Side-chain replacements in a minibinder against FliT

A tyrosine lies at the middle of a long, largely hydrophobic site on the helices of the target, the Pseudomonas flagellar protein FliT. Every structure and outcome here reflects a computed view of the interface, with nothing measured in a laboratory.

Target sequence: MSALHQIAHTCHALNEALEARDWVTIGQLDLGCRALVDEALVADQEDATALKANLEALMAVYRQLIDVASDERQSLVAEMSNINQAKQATKVYHLFS

Starting binder: MSIKEILTELVFIFSFYAVLIKILLKLIPDDDEEKRKELEEMAKQVKEEGEDVEKLLEEIEEN

Structure prediction before any mutation:
């Protein structure tokens, strides 16, 4: 299995893991992607067009990972703010109890 | 998975995305200035986004 074929496979795996919000798997795939890209760059690629296309596809998936994580970050920051407000309200109720 | 672990993974994702952009910059023809400018703008934006995430991660670790 060529590095380019493995990169394409990894793009699909990243999309699946992202849909499942499986950040553990995403992190594992990210490490694998680094190795695959290194292998593709070291191999004497006669088809630079295919390499560029696979790297662009991988970048599109990574852009999507970033966008989803950024949306989750905003939700997580908002949830953390709500938790802090709840913690302050709980401190007030502890005065009650 | 904790917020810290998610943000840590996001920092790694930004880092590799920046590497991919740099690799593409080496692969495009030197005379394709429009594509080069697009990739350079993407690299700048990704760097700024990654710095924001690192800052948020530091704030979370302080609390």
């Amino acid at each position: 299995m060529s590095a380019l074929h493995q990169i394409a496979h990894t793009c699909h795996a990243l999309n699946e893991a992202l849909e499942a919000r499986d950040w553990v798997t995403i992190g594992q795939l990210d490490l694998g992607c680094r190795a695959l890209v290194d292998e593709a760059l070291v191999a004497d690629q006669e088809d630079a067009t295919a390499l560029k296309a696979n790297l662009e596809a991988l970048m599109a998936v990574y852009r999507q990972l970033i966008d989803v994580a950024s949306d989750e970050r905003q939700s997580l920051v908002a949830e953390m703010s709500n938790i802090n407000q709840a913690k302050q309200a709980t401190k007030v109720y502890h005065l009650f109890s | 998975m904790s917020i810290k672990e998610i943000l840590t993974e996001l920092v790694f994702i930004f880092s590799f995305y920046a590497v991919l952009i740099k690799i593409l910059l080496k692969l495009i023809p030197d005379d394709d200035e429009e594509k080069r400018k697009e990739l350079e703008e993407m690299a700048k934006q990704v760097k700024e986004e990654g710095e924001d995430v690192e800052k948020l991660l530091e704030e979370i670790e302080e609390n």

The binder lays its first helix across that tyrosine, target Y62, while its second helix meets target R63, R73 and M80. Each trial alters the incumbent, the best design so far, and is compared with it. Replacements carry forward only when they improve on it.

1. Do L20F, L27F and E49K push affinity up or down? Far down, the prediction says. In the incumbent, L20 sits against target V37, L58 and M59, L27 meets target L51, and E49 forms a salt bridge with target R63. The variant cannot be placed reliably, so crowding and charge repulsion are only plausible causes.

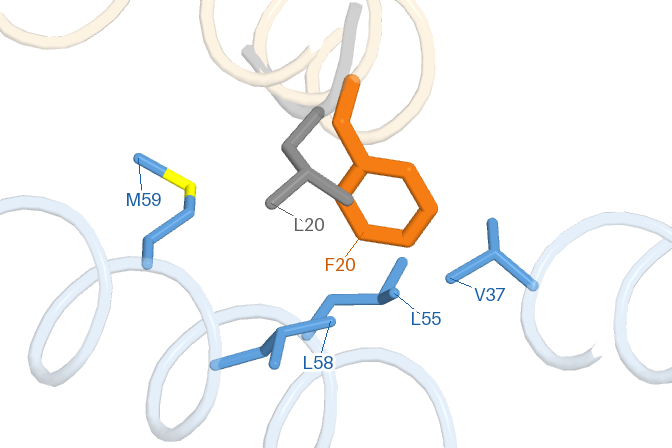
L20F overlaid on the earlier pose, with the old side chain gray, the new one orange, and target V37, L55, L58 and M59 blue. The close-ups each come from a single predicted structure, whose polar contacts are dashed; some don't hold up in repeat predictions, and the text doesn't count them.

2. Does F14A leave binding better or worse than the incumbent's? Better, as modelled, and A14 carries forward. The phenylalanine in the first helix rests against target I66, which alanine only grazes, and binder I6 gains target A69. Removing bulk may let the helix settle more comfortably.

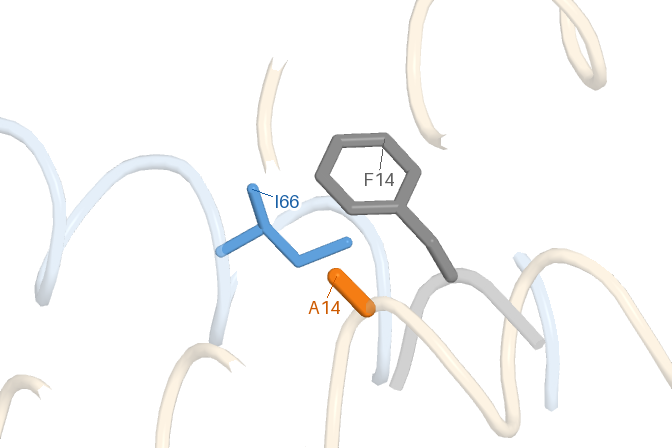
F14A beside target I66.

3. Does L27A improve recognition of the target? No, predicted recognition worsens. Leucine at the end of the first helix covers target L51, whereas alanine finds no lasting partner. Binder L24 picks up target L55, apparently too little to repay the lost hydrophobic contact.

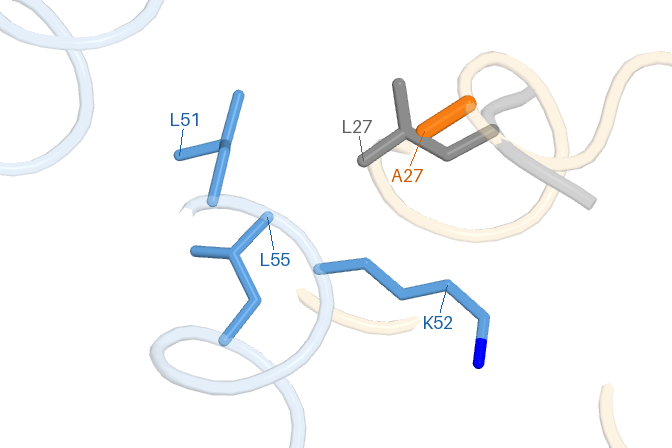
L27A with target L51, K52 and L55.

4. Which way do E9S, A14L and E51H move affinity? Down, by computation. Position 9 trades a faint touch on target G27 for one on W23, and position 51 stays off the interface. L14 presses on target I66 while binder I6 loses target A69, which suggests again that bulk at 14 is unhelpful.

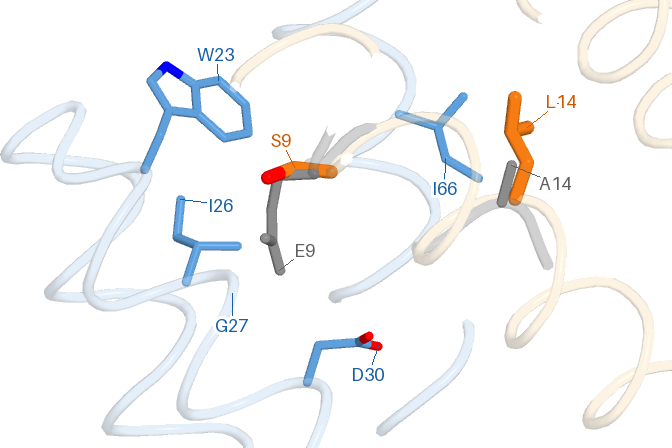
E9S and A14L with target W23, G27 and I66.

5. Is binding better or worse with I6W, L7M and I13M? It is predicted to be worse. W6 adds target E72 and L76, and M7 keeps target R73. M13 holds target Y62 and L65 but loses I66. Flexible methionine may fill this central patch less well than branched isoleucine, though its effect is not isolated.

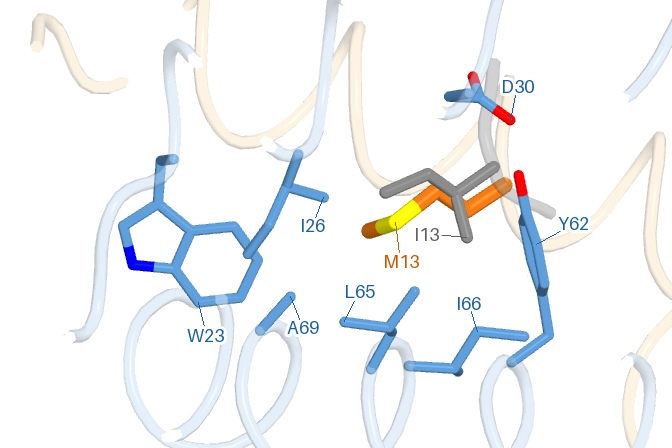
I13M among target Y62, L65 and I66.

6. Does N63Q confer improved recognition? No, modelled recognition is about the same. The binder's last residue goes from having no stable partner to brushing target K87, and binder I6 loses target A69. A glancing polar contact at the tail probably adds little.

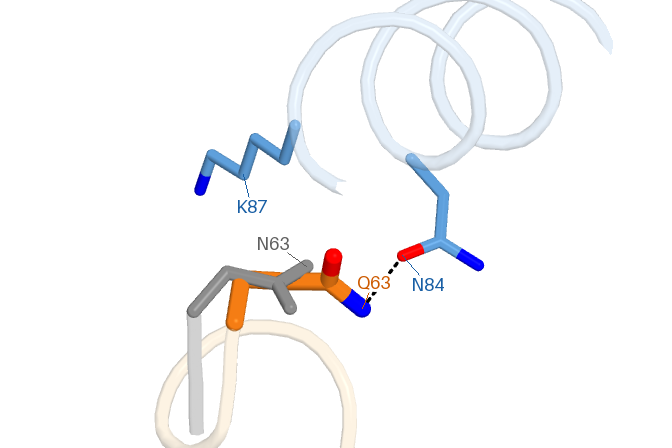
N63Q near target N84 and K87, with the old binder overlaid on the new pose.

7. Would you expect D31S to raise or lower affinity? Neither, the prediction suggests. Aspartate and serine alike lack a lasting target contact from the binder's connecting loop. Binder I60 gains target M80 without evident benefit.

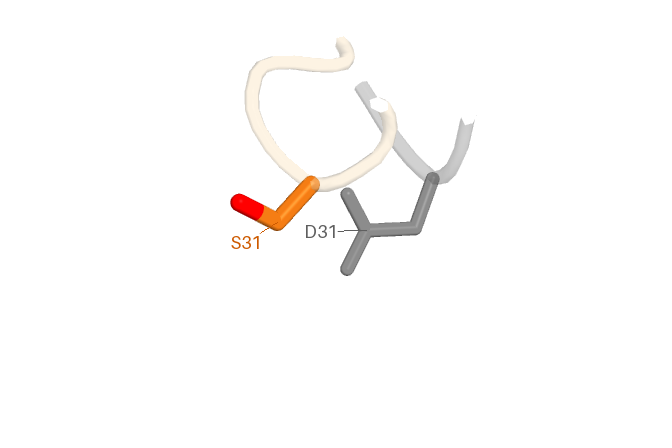
D31S, with no target residue near enough to draw.

8. Do Y17M, L24K and V53Q leave binding better or worse? Far worse, as computed. In the incumbent, Y17 spans target M59, Y62, R63 and I66, L24 meets target K52, E56 and M59, and V53 skims target R73. No dependable arrangement emerges for the variant. Putting a charge on the hydrophobic face at 24 may contribute.

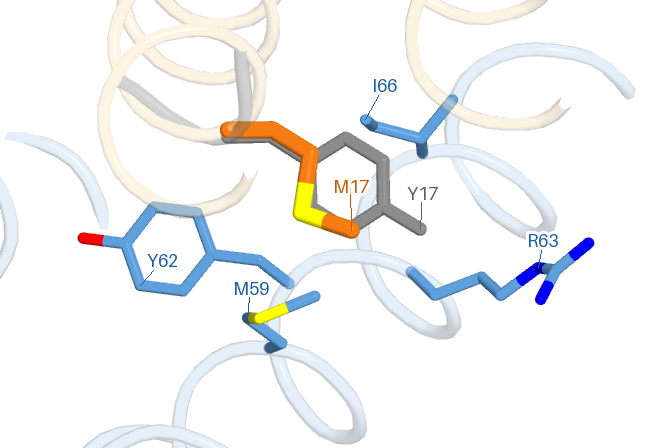
Y17M with target M59, Y62, R63 and I66.

9. Is the target better recognized with I6T, L10F and D52L? No, expected recognition declines. Position 6 leaves target W23 and A69 for L76, position 10 trades target I66 for S70, and position 52 loses its light touch on target R73. Binder I13 also loses target I66, so central hydrophobic packing may be loosened.

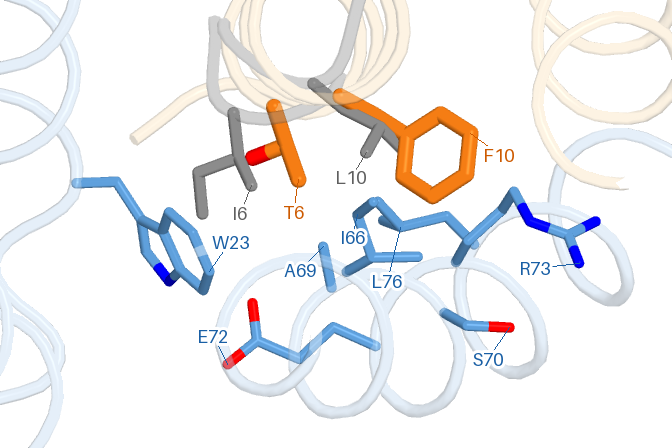
L10F and I6T with target W23, I66, A69, S70 and L76.

10. Do I6M, L27W and E59D send affinity up or down? Down, in the prediction. M6 adds target E72, W27 spreads from target L51 onto L41, K52 and L55, and D59 drops a faint contact with target M80. Binder M1 loses target W23 and binder L24 loses target K52, so the new contacts may come at their neighbors' expense.

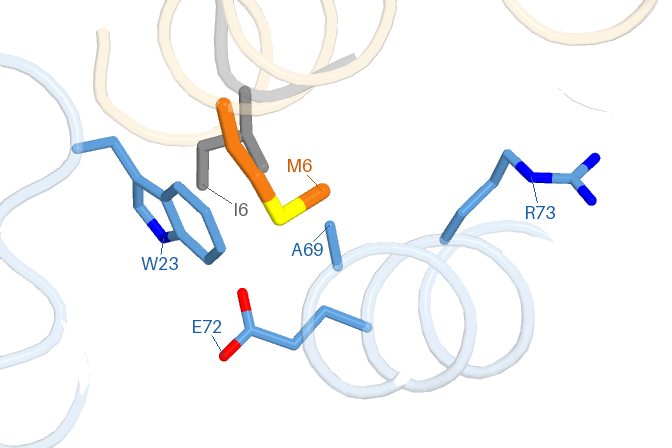
I6M with target W23, A69 and E72.

11. How does binding with L10Q, E49L and L56Y compare with the incumbent's? It is modelled as worse. Q10 exchanges target I66 for W23, L49 gives up the salt bridge to target R63 to lie against I66 and R73, and Y56 exchanges target M80 for V77. A polar group on the hydrophobic face and a lost charge pair could both hurt.

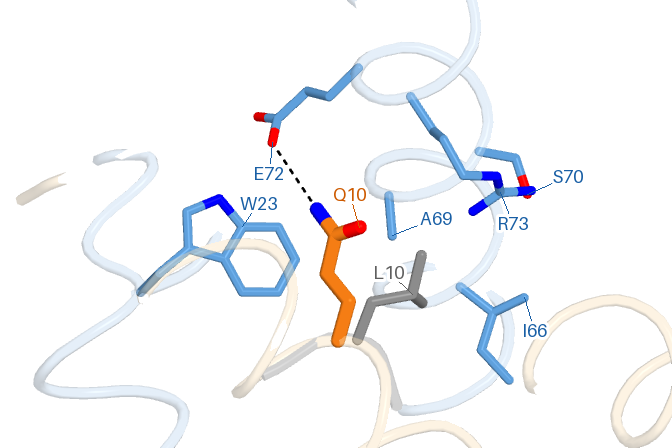
L10Q with target W23, I66 and A69.

12. Do L24F, M42L and V53T improve recognition? Yes, predicted recognition improves, and all three carry forward. F24 keeps target K52, E56 and M59, while position 42 shifts a light touch from target M59 to R63. Where valine only skims target R73, T53 hydrogen-bonds to it, and binder E49 gains a hydrogen bond to target S70. These polar contacts may help, but the credit belongs to the set.

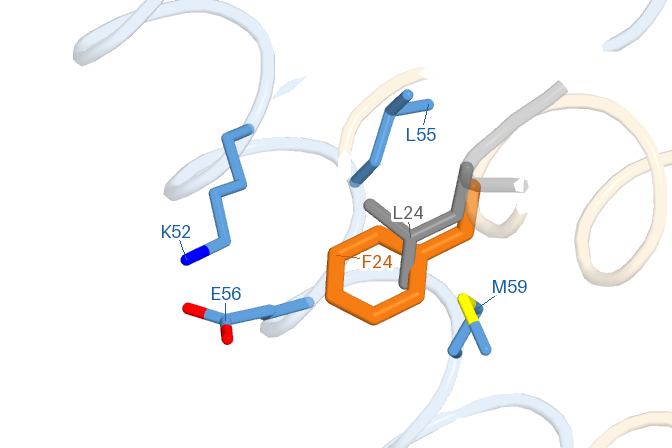
L24F with target K52, L55, E56 and M59.

13. In which direction do A14Y, Y17L and E49M take affinity? Steeply down, as modelled. Y14 puts bulk back against target I66, and L17 keeps target M59, Y62 and I66 but loses R63. M49 merely grazes target R73, where glutamate has a salt bridge plus hydrogen bonds to target S70 and R73. Losing that network, or crowding at 14, could explain the fall.

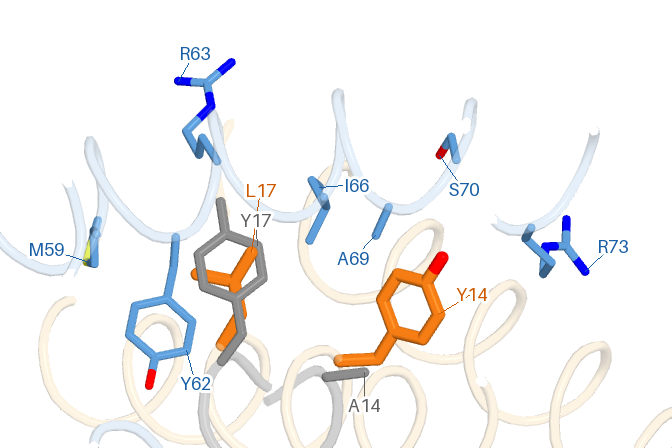
Y17L and A14Y with target M59, Y62, R63 and I66.

14. With F12M, does the binder hold the target more or less firmly than the incumbent does? Neither; computed binding looks about equal. Both residues make a backbone hydrogen bond with target R34, which probably depends little on the binder's side chain. Binder E59 loses target M80 at no evident cost.

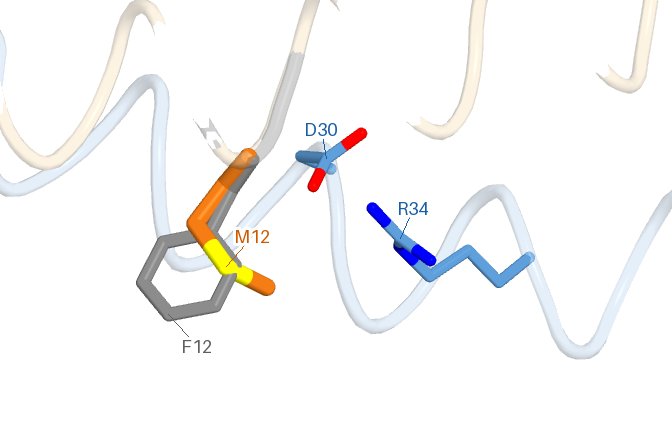
F12M beside target D30 and R34.

15. Does recognition improve with I13E, F16M and I21M? No, it is predicted to worsen greatly. In the incumbent, I13 nestles against target Y62, L65 and I66, F16 covers target C33, R34, V37 and Y62, and I21 brushes target M59. The variant's placement is uncertain, but burying a carboxylate and removing a well-surrounded ring are likely liabilities.

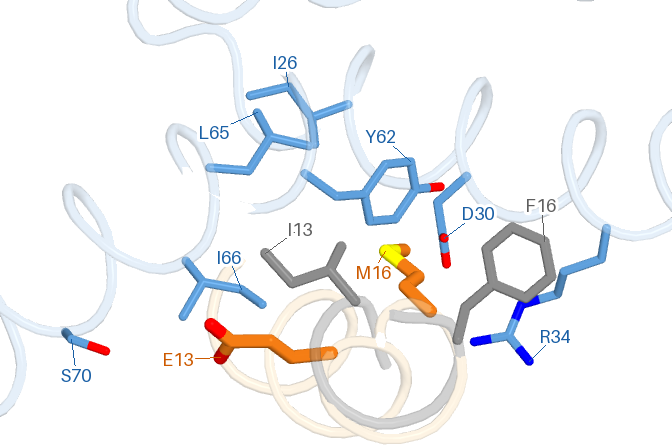
F16M and I13E overlaid on the earlier pose, with target R34, Y62, L65 and I66.

16. Does affinity rise or fall with I60V? Predicted affinity falls. Near the end of the second helix, isoleucine meets target L76, whereas the shorter valine meets target M80. The extra reach toward target L76 seems useful.

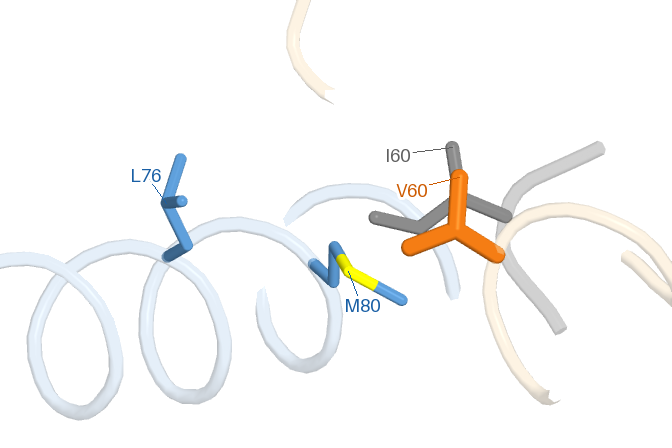
I60V with target L76 and M80.

17. Do Y17L, I28F and D52K bring better or worse binding? Better, by computation, and all three carry forward. L17 retains target M59, Y62, R63 and I66, hinting that its companions drive the fall in trial 13. In the loop, F28 lies against target L51 and K52, where isoleucine only grazes the latter. Binder K52 leans on target R73 more fully than aspartate does, despite their like charges. Added packing may outweigh that repulsion.

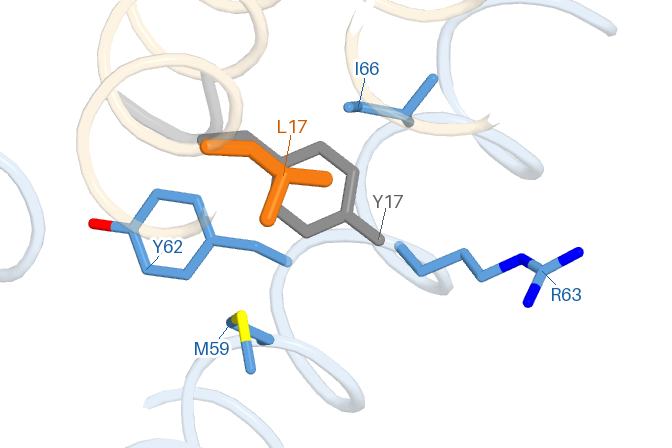
Y17L with target M59, Y62, R63 and I66.

18. Does E9I give improved recognition? No, modelled recognition is essentially unaffected. Isoleucine removes a negative charge near target D30 and rests on target W23 and G27, while binder L10 loses target S70. The contacts look favorable on balance and do not explain the tie.

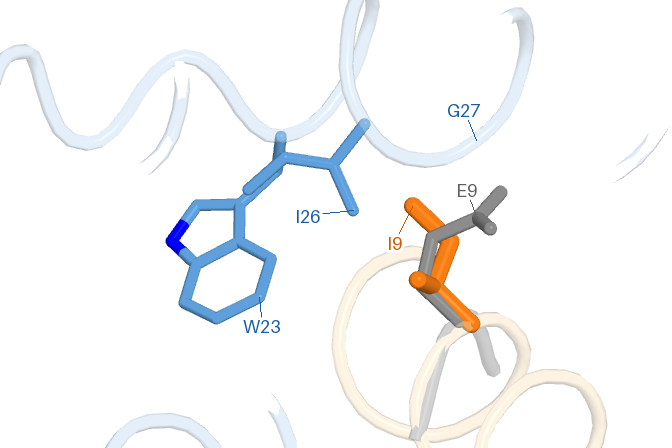
E9I with target W23, I26 and G27.

19. Would F16Y, F28E and L42P push affinity up or down? Far down, the prediction says. In the incumbent, F16 fits among target C33, R34, V37 and Y62, F28 covers target L51 and K52, and L42 meets target R63. The variant has no trustworthy placement. A buried hydroxyl, a charge replacing a ring and a helix-breaking proline are all possible causes.

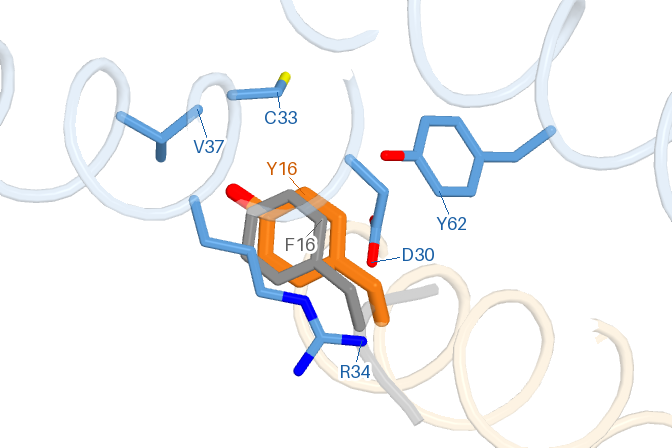
F16Y overlaid on the earlier pose, with target C33, R34, V37 and Y62.

The best design comes from trial 17 and is predicted to bind far better than the start. It carries F14A, Y17L, L24F, I28F, M42L, D52K and V53T.

Final binder: MSIKEILTELVFIASFLAVLIKIFLKLFPDDDEEKRKELEELAKQVKEEGEKTEKLLEEIEEN

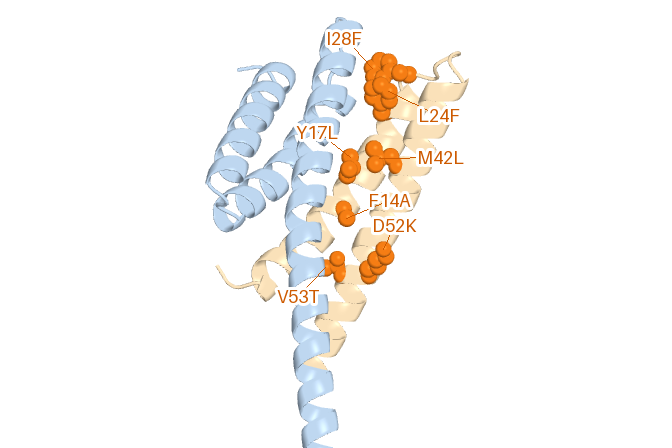
The whole final complex, with the target pale blue, the binder pale orange and side chains that differ from the start as orange spheres.

The predictions favor a continuous hydrophobic face on the binder's first helix. At its center, I13, F16, L17 and L20 cover the patch around target Y62. At one end, binder I6 and L10 cover target W23, I66 and A69; at the other, binder F24, L27 and F28 cover target L41, L51, K52 and L55. Position 14 does best with a small alanine, while positions 9, 12, 31 and 63 tolerate the single replacements tried.

On the second helix, the predictions favor glutamate at 49 and threonine at 53 as polar partners for target R73, with leucine at 56 and isoleucine at 60 toward target L76 and M80. They disfavor bulk at 14 and shortening at 27 or 60. Less certainly, because these replacements come only in combinations, they also disfavor polar or charged groups on the hydrophobic face, large rings at 6, 10, 20 or 27, the loss of binder E49, and proline within a helix.